Our target is a DUF4178 domain-containing protein from Gammaproteobacteria; the DUF label marks a domain of unknown function. The binder is a nanobody, a single small antibody domain that meets its target mainly through three loops: CDR1, CDR2 and CDR3. Every structure and every outcome in this talk is computed, not measured, so take each binding effect as a model's prediction and not as an experimental result.

Target sequence: MLIELEKARTRKNVVRIFREELDGPDSWSDGFVVDANEEMVLLQLVDDSVRLNGYQILFLEDISDFAHPAPFNDFQKRVLALREEDVADPEVDLDDLAVLLMDISEEYGLVTLHREEVEPDSCEIGRVIRADAVTYELEEIGSDARWFDDTFEYDLYDITRIEFGGAYEEALLMANEDMGEDSYELSDDYPDDDRAEDEQ

Starting nanobody, our first baseline: EVQLVESGGGVVQPGGSLRLSCVASRIISRLRLMAWYRQTPGNQRDWLATIPYNGGTIYADSVKGRFTVSRDNAKNTVYLQMNSLRPEDTALYYCRDFVRRYWGQGTLVTVSS

Structure prediction before any mutation:
């Protein structure tokens, strides 16, 4: 698997990645391989509108199959070239998951964390303010772009997918900045679960 | 700690041009999601333009067509080119990095004859 991911990176092709046990048979991720090691692959995502849209980190153990090139690779690359959209290096290091989460949070402001074996229908979005080999602590932002009053602690190895630098994280940061003093929830007035849900 | 430094402000006649610069105090900190704002005395800061993670720069209607944002990644610098300046453009101009959530001191632009 790693050898074929490195070939896709070198050839600058779009890959289609399947995680059948987590996503089911009819879901996939299309992206350019930016980096990979024996544990993880970092993708620059290509969305359904054929635009570059943030980054995704997947775990090799969860990948059931992949297509290299992706079925519409030539079309996707042509449209991106016509739009002058170039794959960008997010400058993150895949060597240590706890460090990676801290680095993403520092450089991109928000990270989207999926724990699909624990909570398959939702994700958490926020800033990782502490991480070690066992747990991480997250300052969460809700779907209304307000920071939660409390922080939350999670098991590091429950993470099944990591996303950052996309249009949704951008929208959250922009809306939160615009709110000023309304940018935090009032803890007593927030009865509904408005943690971000999986939008993809 | 990364700070943003605005420069290039000054005094200019109506119809003139200025180019403002925004640079991170540390070269290794990339300017990815950022915006330009301006503020007049006694008022809130007004949004002017945003460089998004994805896609092209978005402008406020009040400056669209007159102001242009550009970037030099090698210098980790973002520019605001201001053309056809008007007296109402007189303000303190700021750049803002949405990730790092702090403000610089700004650079003063004065448009007067």
């Amino acid at each position: 698997m790693l050898i074929e991911l490195e070939k896709a990176r070198t050839r600058k092709n779009v890959v289609r990645i399947f995680r059948e046990e987590l996503d089911g048979p009819d879901s996939w991720s299309d992206g350019f391989v930016v980096d990979a090691n024996e544990e993880m692959v970092l993708l620059q995502l290509v969305d359904d509108s054929v635009r570059l849209n943030g980054y995704q980190i997947l775990f090799l153990e969860d990948i059931s199959d992949f297509a290299h090139p992706a079925p519409f690779n030539d079309f996707q690359k042509r449209v991106l070239a016509l739009r002058e959209e170039d794959v960008a290096d997010p400058e993150v290091d895949l060597d240590d998951l706890a460090v990676l989460l801290m680095d993403i949070s520092e450089e991109y402001g928000l990270v989207t964390l999926h724990r699909e074996e624990v909570e398959p229908d939702s994700c958490e979005i926020g800033r990782v303010i502490r991480a070690d080999a066992v747990t991480y602590e997250l300052e969460e932002i809700g779907s209304d772009a307000r920071w939660f009053d409390d922080t939350f602690e999670y098991d590091l190895y429950d993470i099944t997918r990591i996303e950052f630098g996309g249009a949704y994280e951008e929208a959250l940061l922009m809306a939160n900045e615009d709110m000023g003093e309304d940018s935090y929830e009032l803890s007593d007035d927030y009865p509904d679960d408005d943690r971000a849900e999986d939008e993809q | 700690e990364v700070q943003l430094v605005e420069s290039g402000g000054g005094v200019v006649q109506p119809g003139g041009s200025l180019r403002l610069s925004c640079v991170a105090s540390r070269i290794i900190s990339r300017l990815r999601l950022m915006a330009w704002y301006r503020q007049t005395p006694g008022n809130q800061r007004d949004w002017l333009a945003t460089i998004p993670y994805n896609g092209g720069t978005i402008y406020a209607d009040s400056v669209k067509g007159r102001f242009t944002v550009s970037r030099d990644n090698a210098k980790n610098t973002v520019y605001l080119q201001m053309n056809s300046l008007r007296p109402e453009d007189t303000a303190l101009y700021y750049c803002r990095d949405f990730v790092r959530r702090y403000w610089g001191q700004g650079t003063l632009v004065t448009v007067s004859s």

Residues in both chains are numbered sequentially. The site on the target is largely acidic, with greasy patches. One helix offers E106, E107 and Y108, another offers E170, L173 and M174, and E91 sits in a nearby loop. R127, on a strand, is a positive exception.

In the starting model, the binder's CDR1 sends R30 to E91 and R32 to E107 and Y108, while L33 packs against E170 and L173. In CDR2, T50 touches M174, Y53 lies over Y108, G165 and E170, and N54 bonds to the backbone of G165. In CDR3, R96 pairs with E177, F98 covers M174 and E177, V99 rests on E107, Y108 and G109, and R100 pairs with E107. R101 sits close to R127, like charge facing like.

## Trial 1: L33G, T50E, R101H

The first mutant combines L33G in CDR1, T50E in CDR2 and R101H in CDR3, and it falls far behind in the prediction. The baseline stays. L33 had been packing on the target's E170 and L173, and T50 on M174; for the mutant, the model finds no placement it can trust, so there are no new contacts to read. One likely factor is that T50E brings a negative charge to an already acidic surface, but the three substitutions are not separated.

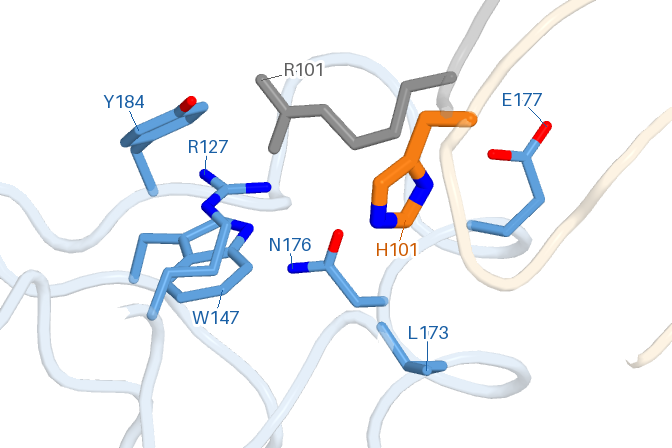
R101H, laid onto the earlier design's pose, with the old side chain in gray, the new one in orange and the target's residues, including R127, W147 and E177, in blue. In every panel, a dashed line is a polar contact in that particular model; the text follows the consensus of the predictions, so the two can differ.

## Trial 2: T50M, Y53M, R100K

Next come T50M and Y53M in CDR2 with R100K in CDR3, and this mutant is inferior by the score. We keep the baseline. Much of the interface survives: M50 still packs on the target's M174, K100 still pairs with E107, and M53 still covers Y108, G165 and E170. What goes is the bond from Y53's side chain to the backbone of Y108. Methionine also lacks tyrosine's aromatic ring, which may contribute to the loss.

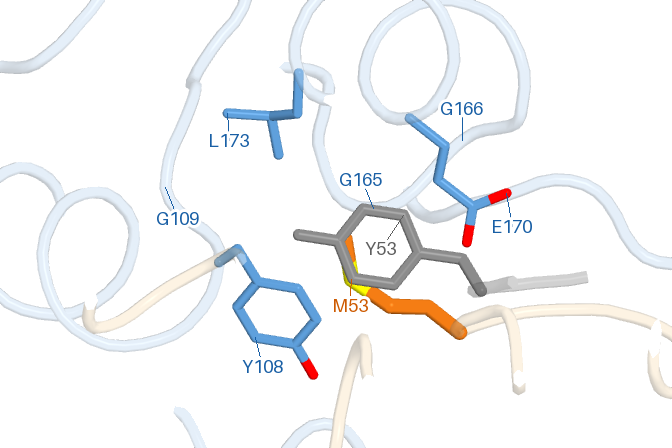
Y53M beside the target's Y108, G165, E170 and L173.

## Trial 3: R32W, T50F, Y53W

This mutant places large aromatics at three positions: R32W in CDR1, and T50F and Y53W in CDR2. It is predicted to be severely damaging, and the baseline does not move. R32 had paired with the target's E107 and bonded to Y108, while T50 and Y53 packed nearby. The mutant yields no dependable pose, so its own contacts can't be judged. A reasonable inference is that R32W hurts by removing a positive charge that faces E107, though the other two may matter as much.

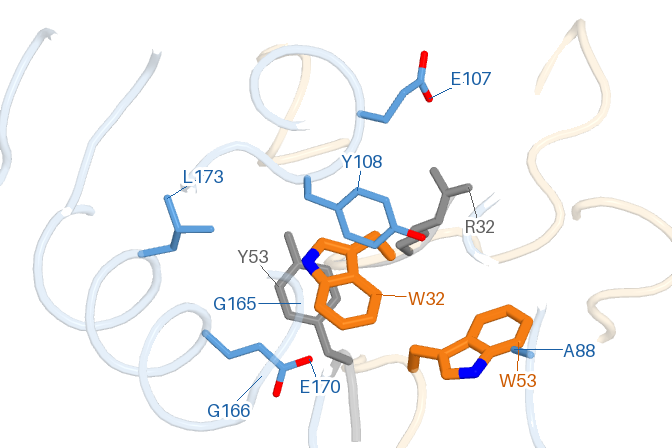
Y53W and R32W near the target's E107, Y108, E170 and L173.

## Trial 4: S29K

Here is a single substitution, S29K in CDR1, and it comes out ahead in the prediction. It becomes the new baseline. S29 had no steady contact with the target. K29 reaches the backbone of E91 with a hydrogen bond and packs on both E91 and E107. There is a cost, since Y53 loses its bond to the backbone of Y108, but L33 now also packs on M174. A positive side chain plausibly suits this acidic corner.

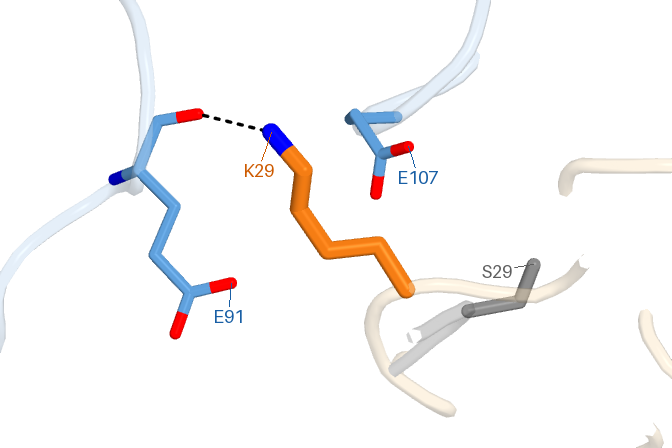
S29K beside the target's E91 and E107.

## Trial 5: R30I, Y53A, R96I

Now R30I in CDR1, Y53A in CDR2 and R96I in CDR3 go in together, and the mutant is computed to be unfavorable. The S29K design remains the baseline. Both arginines had paired with target glutamates, R30 with E91 and R96 with E177, and neither isoleucine makes a steady contact. A53 keeps the bond from its own backbone to E170. The pose shifts, K29 loses its hold on E91, and F98 leaves M174. Cutting Y53 back to a tiny side chain is one probable contributor, but nothing here isolates it.

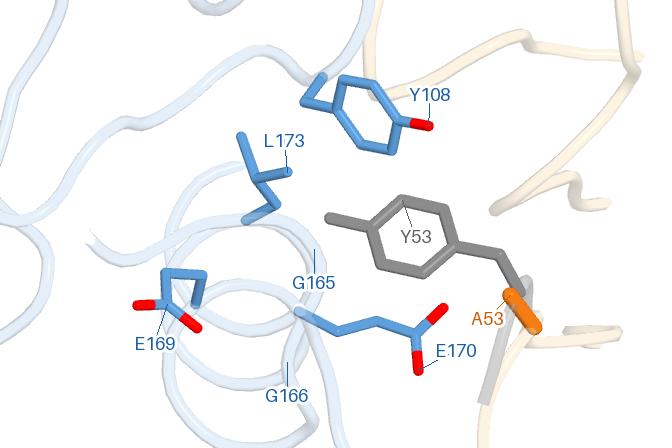
Y53A near the target's Y108, G165, E170 and L173.

## Trial 6: L33I, R96H, V99P

The next mutant carries L33I in CDR1 with R96H and V99P in CDR3, and it is far inferior by the score. The baseline holds. Before the change, L33 packs on the target's E170, L173 and M174, R96 pairs with E177, and V99 rests on Y108. Afterwards the model gives no pose worth interpreting. Proline restricts the backbone, so V99P may disturb the CDR3 loop; the trial can't tell us how much of the damage is its own.

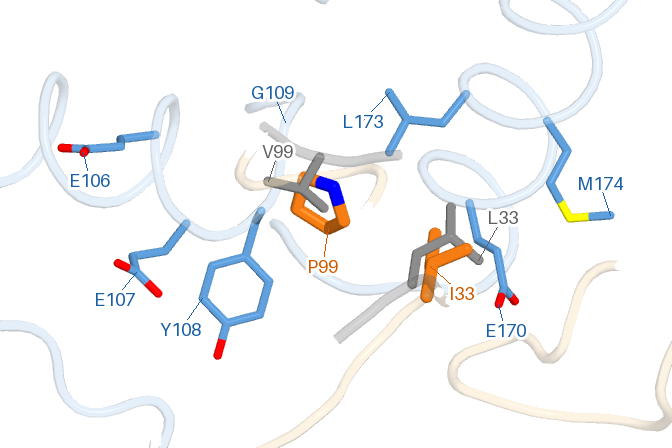
V99P and L33I around the target's E107, Y108, E170, L173 and M174.

## Trial 7: Y53F

Y53F, alone in CDR2, is predicted to be tolerated: it scores about level with the baseline, which we therefore keep. The bond from residue 53's backbone to the target's E170 survives the substitution. The new ring packs on Y108, G165, E170 and L173. Against that, L33 loses M174 and N54 loses a backbone bond to E170. These gains and losses may roughly cancel, and phenylalanine differs from tyrosine only by lacking the hydroxyl.

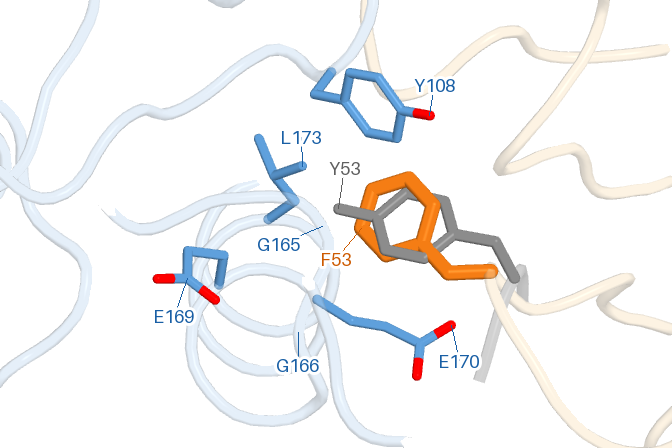
Y53F beside the target's Y108, G165, E170 and L173.

## Trial 8: R30H, P52L, Y53F

Y53F returns, now with R30H in CDR1 and P52L beside it in CDR2, and this mutant is predicted to boost binding. It takes over as the baseline. H30 replaces a salt bridge to the target's E91 with a hydrogen bond. P52 had only grazed E170, whereas L52 packs on it, and F53 again covers Y108, G165, E170 and L173. The pose shifts, costing K29 its contacts with E91 and N54 its bond to G165. Since Y53F alone changed little, the gain probably needs one or both partners, perhaps through L52's fuller packing.

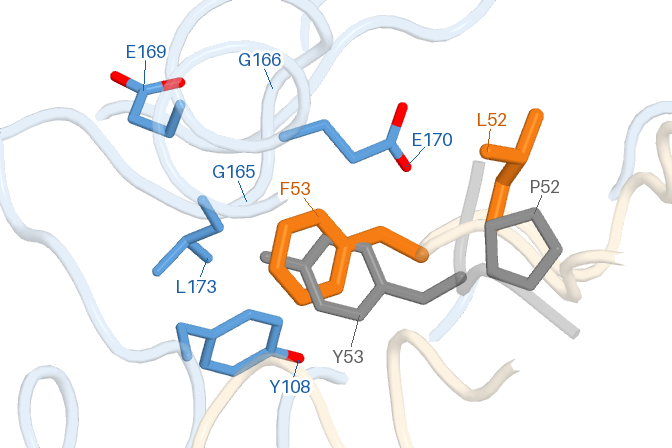
Y53F and P52L near the target's Y108, G165, E170 and L173.

## Trial 9: N54S

N54S in CDR2 makes almost no difference in the prediction, and the baseline stays put. N54 only brushes the target's E170, and so does S54, although the pose moves somewhat. Both side chains are small and polar, and with so little contact at stake, a near-neutral result is unsurprising.

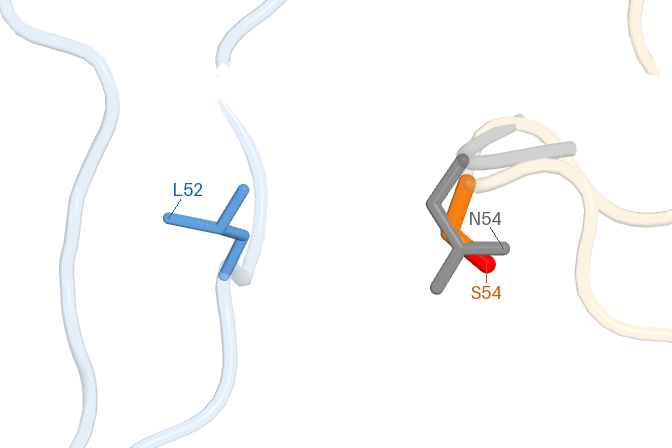
N54S, with the target's own L52 drawn.

## Trial 10: V99L

One substitution in CDR3, V99L, is predicted to be strongly damaging. We stay with the baseline. The contacts alone don't explain it: V99 packs on the target's Y108, and L99 packs there too while adding G109. The pose does shift. Leucine is slightly larger than valine, so a tight fit at this spot is possible, but that is only an inference.

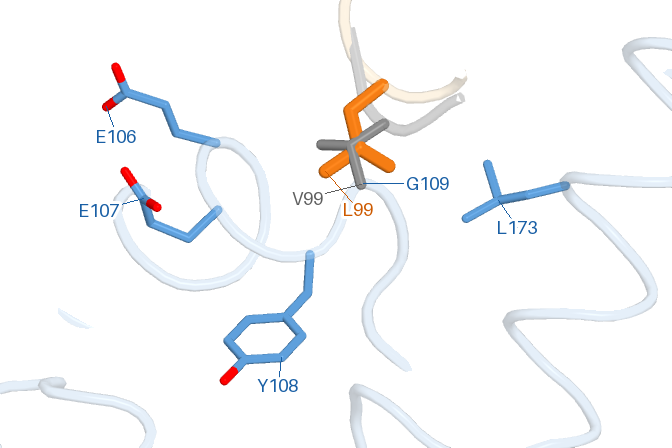
V99L near the target's E107, Y108, G109 and L173.

## Trial 11: R32K, R96K, F98L

This mutant joins R32K in CDR1 to R96K and F98L in CDR3, and it comes out behind in the prediction. The baseline is unchanged. K32 pairs with the target's E107 and still packs on Y108, but it gives up R32's hydrogen bonds to Y108 and to the backbone of P90. K96 keeps both packing and pairing with E177. L98 stays on E177 and lets go of M174. Elsewhere K29 regains E91, while L33 loses M174 and F53 loses L173. Losing the aromatic ring at 98 may be part of the problem, though R32K is not ruled out.

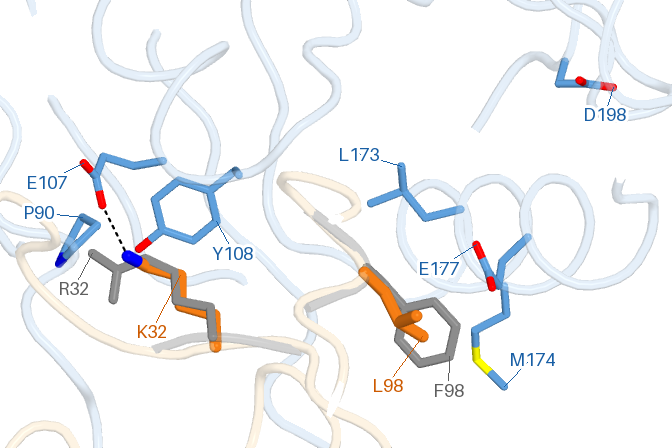
R32K and F98L around the target's P90, E107, Y108, M174 and E177.

## Trial 12: R32G, T50D, L52G

R32G in CDR1 is combined with T50D and L52G in CDR2, and the result is computed to be highly unfavorable. The baseline stands. R32 had been bonding to the backbone of the target's P90 and to Y108, T50 had grazed M174, and L52 had packed on E170. No trustworthy pose emerges for the mutant. The two glycines remove side chains that were in use, which likely hurts, and T50D adds a negative charge near acidic residues.

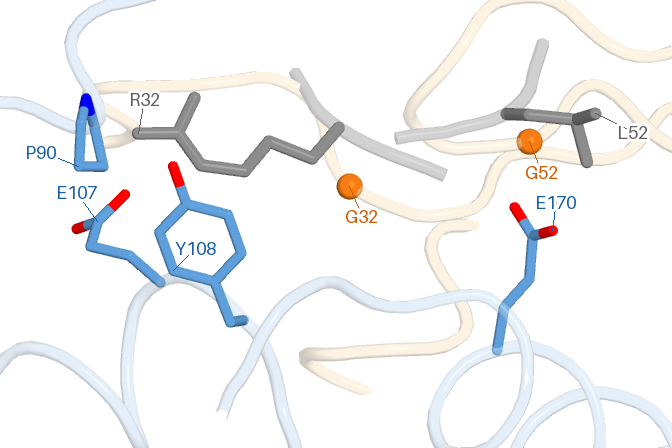
R32G and L52G near the target's P90, E107, Y108 and E170.

## Trial 13: H30N, G56S, F98Y

Three more go in together, H30N in CDR1, G56S in CDR2 and F98Y in CDR3, and the mutant is superior by the score. It is the new baseline. N30 merely grazes the target's E91 and E107, where H30 had a hydrogen bond to E91. Residue 56 makes no steady contact before or after. Y98 keeps M174, gains L173 and leaves E177, as the pose shifts. An aromatic ring resting on two greasy residues is a plausible benefit, but no variant isolates F98Y from its partners.

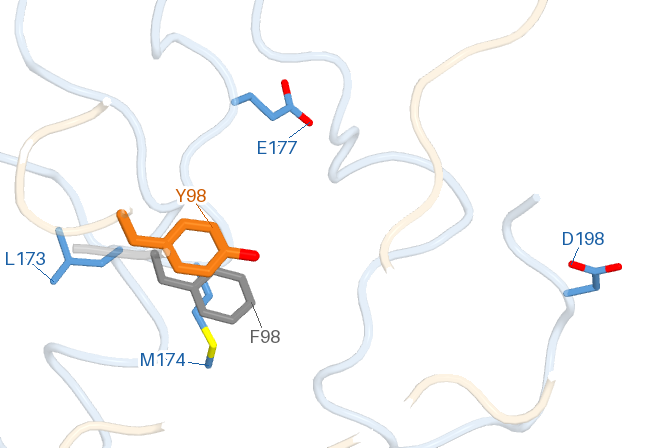
F98Y beside the target's L173, M174 and E177.

## Trial 14: Y98R

Y98R, by itself in CDR3, is predicted to diminish binding greatly, so the baseline remains. On paper R98 looks busy: it pairs with the target's E177, bonds to the backbone of M174 and packs on both. Yet the packing on L173 is gone, and F53 loses Y108. The likely lesson is that a new charge pair doesn't make up for the lost aromatic ring.

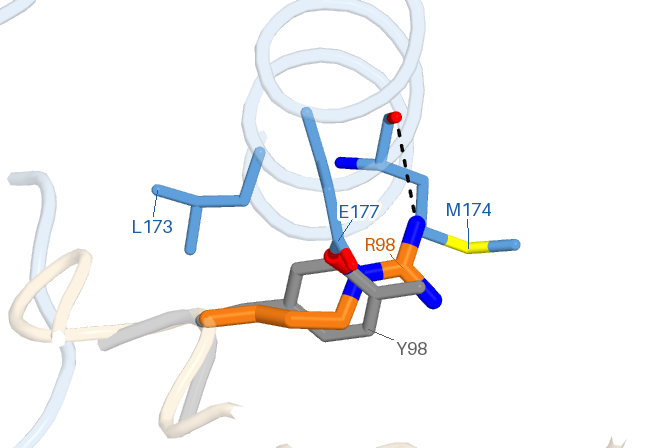
Y98R near the target's L173, M174 and E177.

## Trial 15: F53V

F53V in CDR2 lands far behind in the prediction, and we keep the baseline. V53 retains the backbone bond to the target's E170 and some packing there, but contact with Y108 and G165 disappears and the pose shifts. Valine is smaller and has no ring, which probably leaves this patch poorly covered.

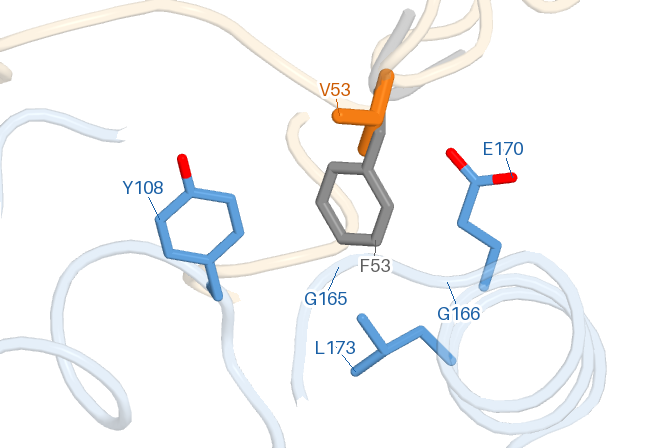
F53V beside the target's Y108, G165, E170 and L173.

## Trial 16: R101S

With R101S in CDR3, the score hardly moves, and the baseline is retained. R101 sits near the target's R127, positive beside positive. S101 removes that conflict but only brushes M179 and Y184 as the pose shifts. Relief from the like charge may be offset by how little serine contributes.

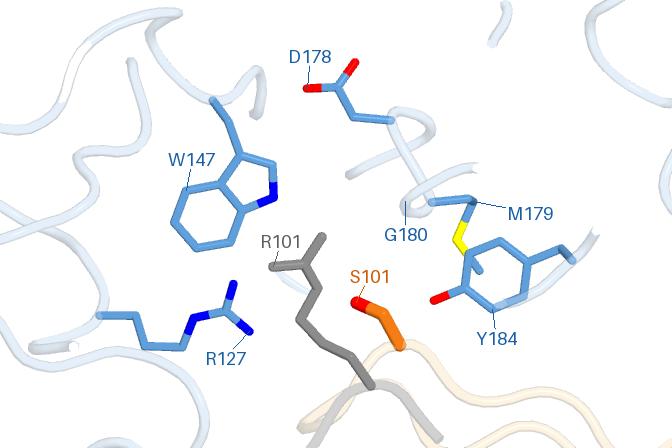
R101S near the target's R127, W147, M179 and Y184.

## What this target wants

The best design is the one from trial 13, carrying S29K, R30N, P52L, Y53F, G56S and F98Y relative to the start, and it is predicted to be far better than where we began.

Final sequence: EVQLVESGGGVVQPGGSLRLSCVASRIIKNLRLMAWYRQTPGNQRDWLATILFNGSTIYADSVKGRFTVSRDNAKNTVYLQMNSLRPEDTALYYCRDYVRRYWGQGTLVTVSS

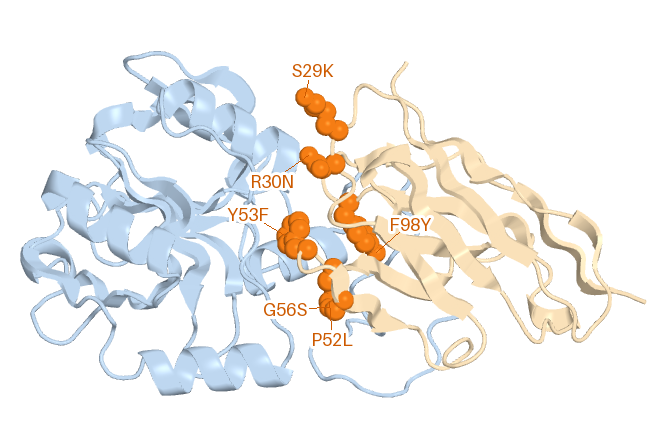
The whole final complex, target in pale blue and binder in pale orange, with the side chains that differ from the start shown as orange spheres.

So what do the predictions favor? First, an aromatic ring at 53, over the target's Y108, G165 and E170. Phenylalanine and tyrosine score alike there, and valine alone is badly damaging. Methionine, alanine and tryptophan appear only in losing combinations, so aromaticity by itself may not be enough.

Second, an aromatic at 98, against L173 and M174. Arginine fails clearly there on its own, leucine loses in company, and tyrosine arrives in a winning set.

Third, positive charge in CDR1 facing the acidic side. S29K helps alone, although its contacts fade in later poses. Keeping R32, which meets E107, Y108 and P90 in the final model, looks prudent, since tryptophan, lysine and glycine there all sit in losing mutants. Position 30 seems freer: histidine and asparagine both occur in winners.

Around these, the predictions support leaving V99 alone, keeping L33, and having leucine at 52 against E170, the last two with the doubt that combinations bring. R100 keeps its pairing with E107 in the final model; lysine there preserved that pairing but came in a losing set. Positions 54 and 101 tolerate serine, so they offer little leverage. What to avoid is acidic residues at 50, small side chains where the loops pack, and trading the ring at 98 for a charge.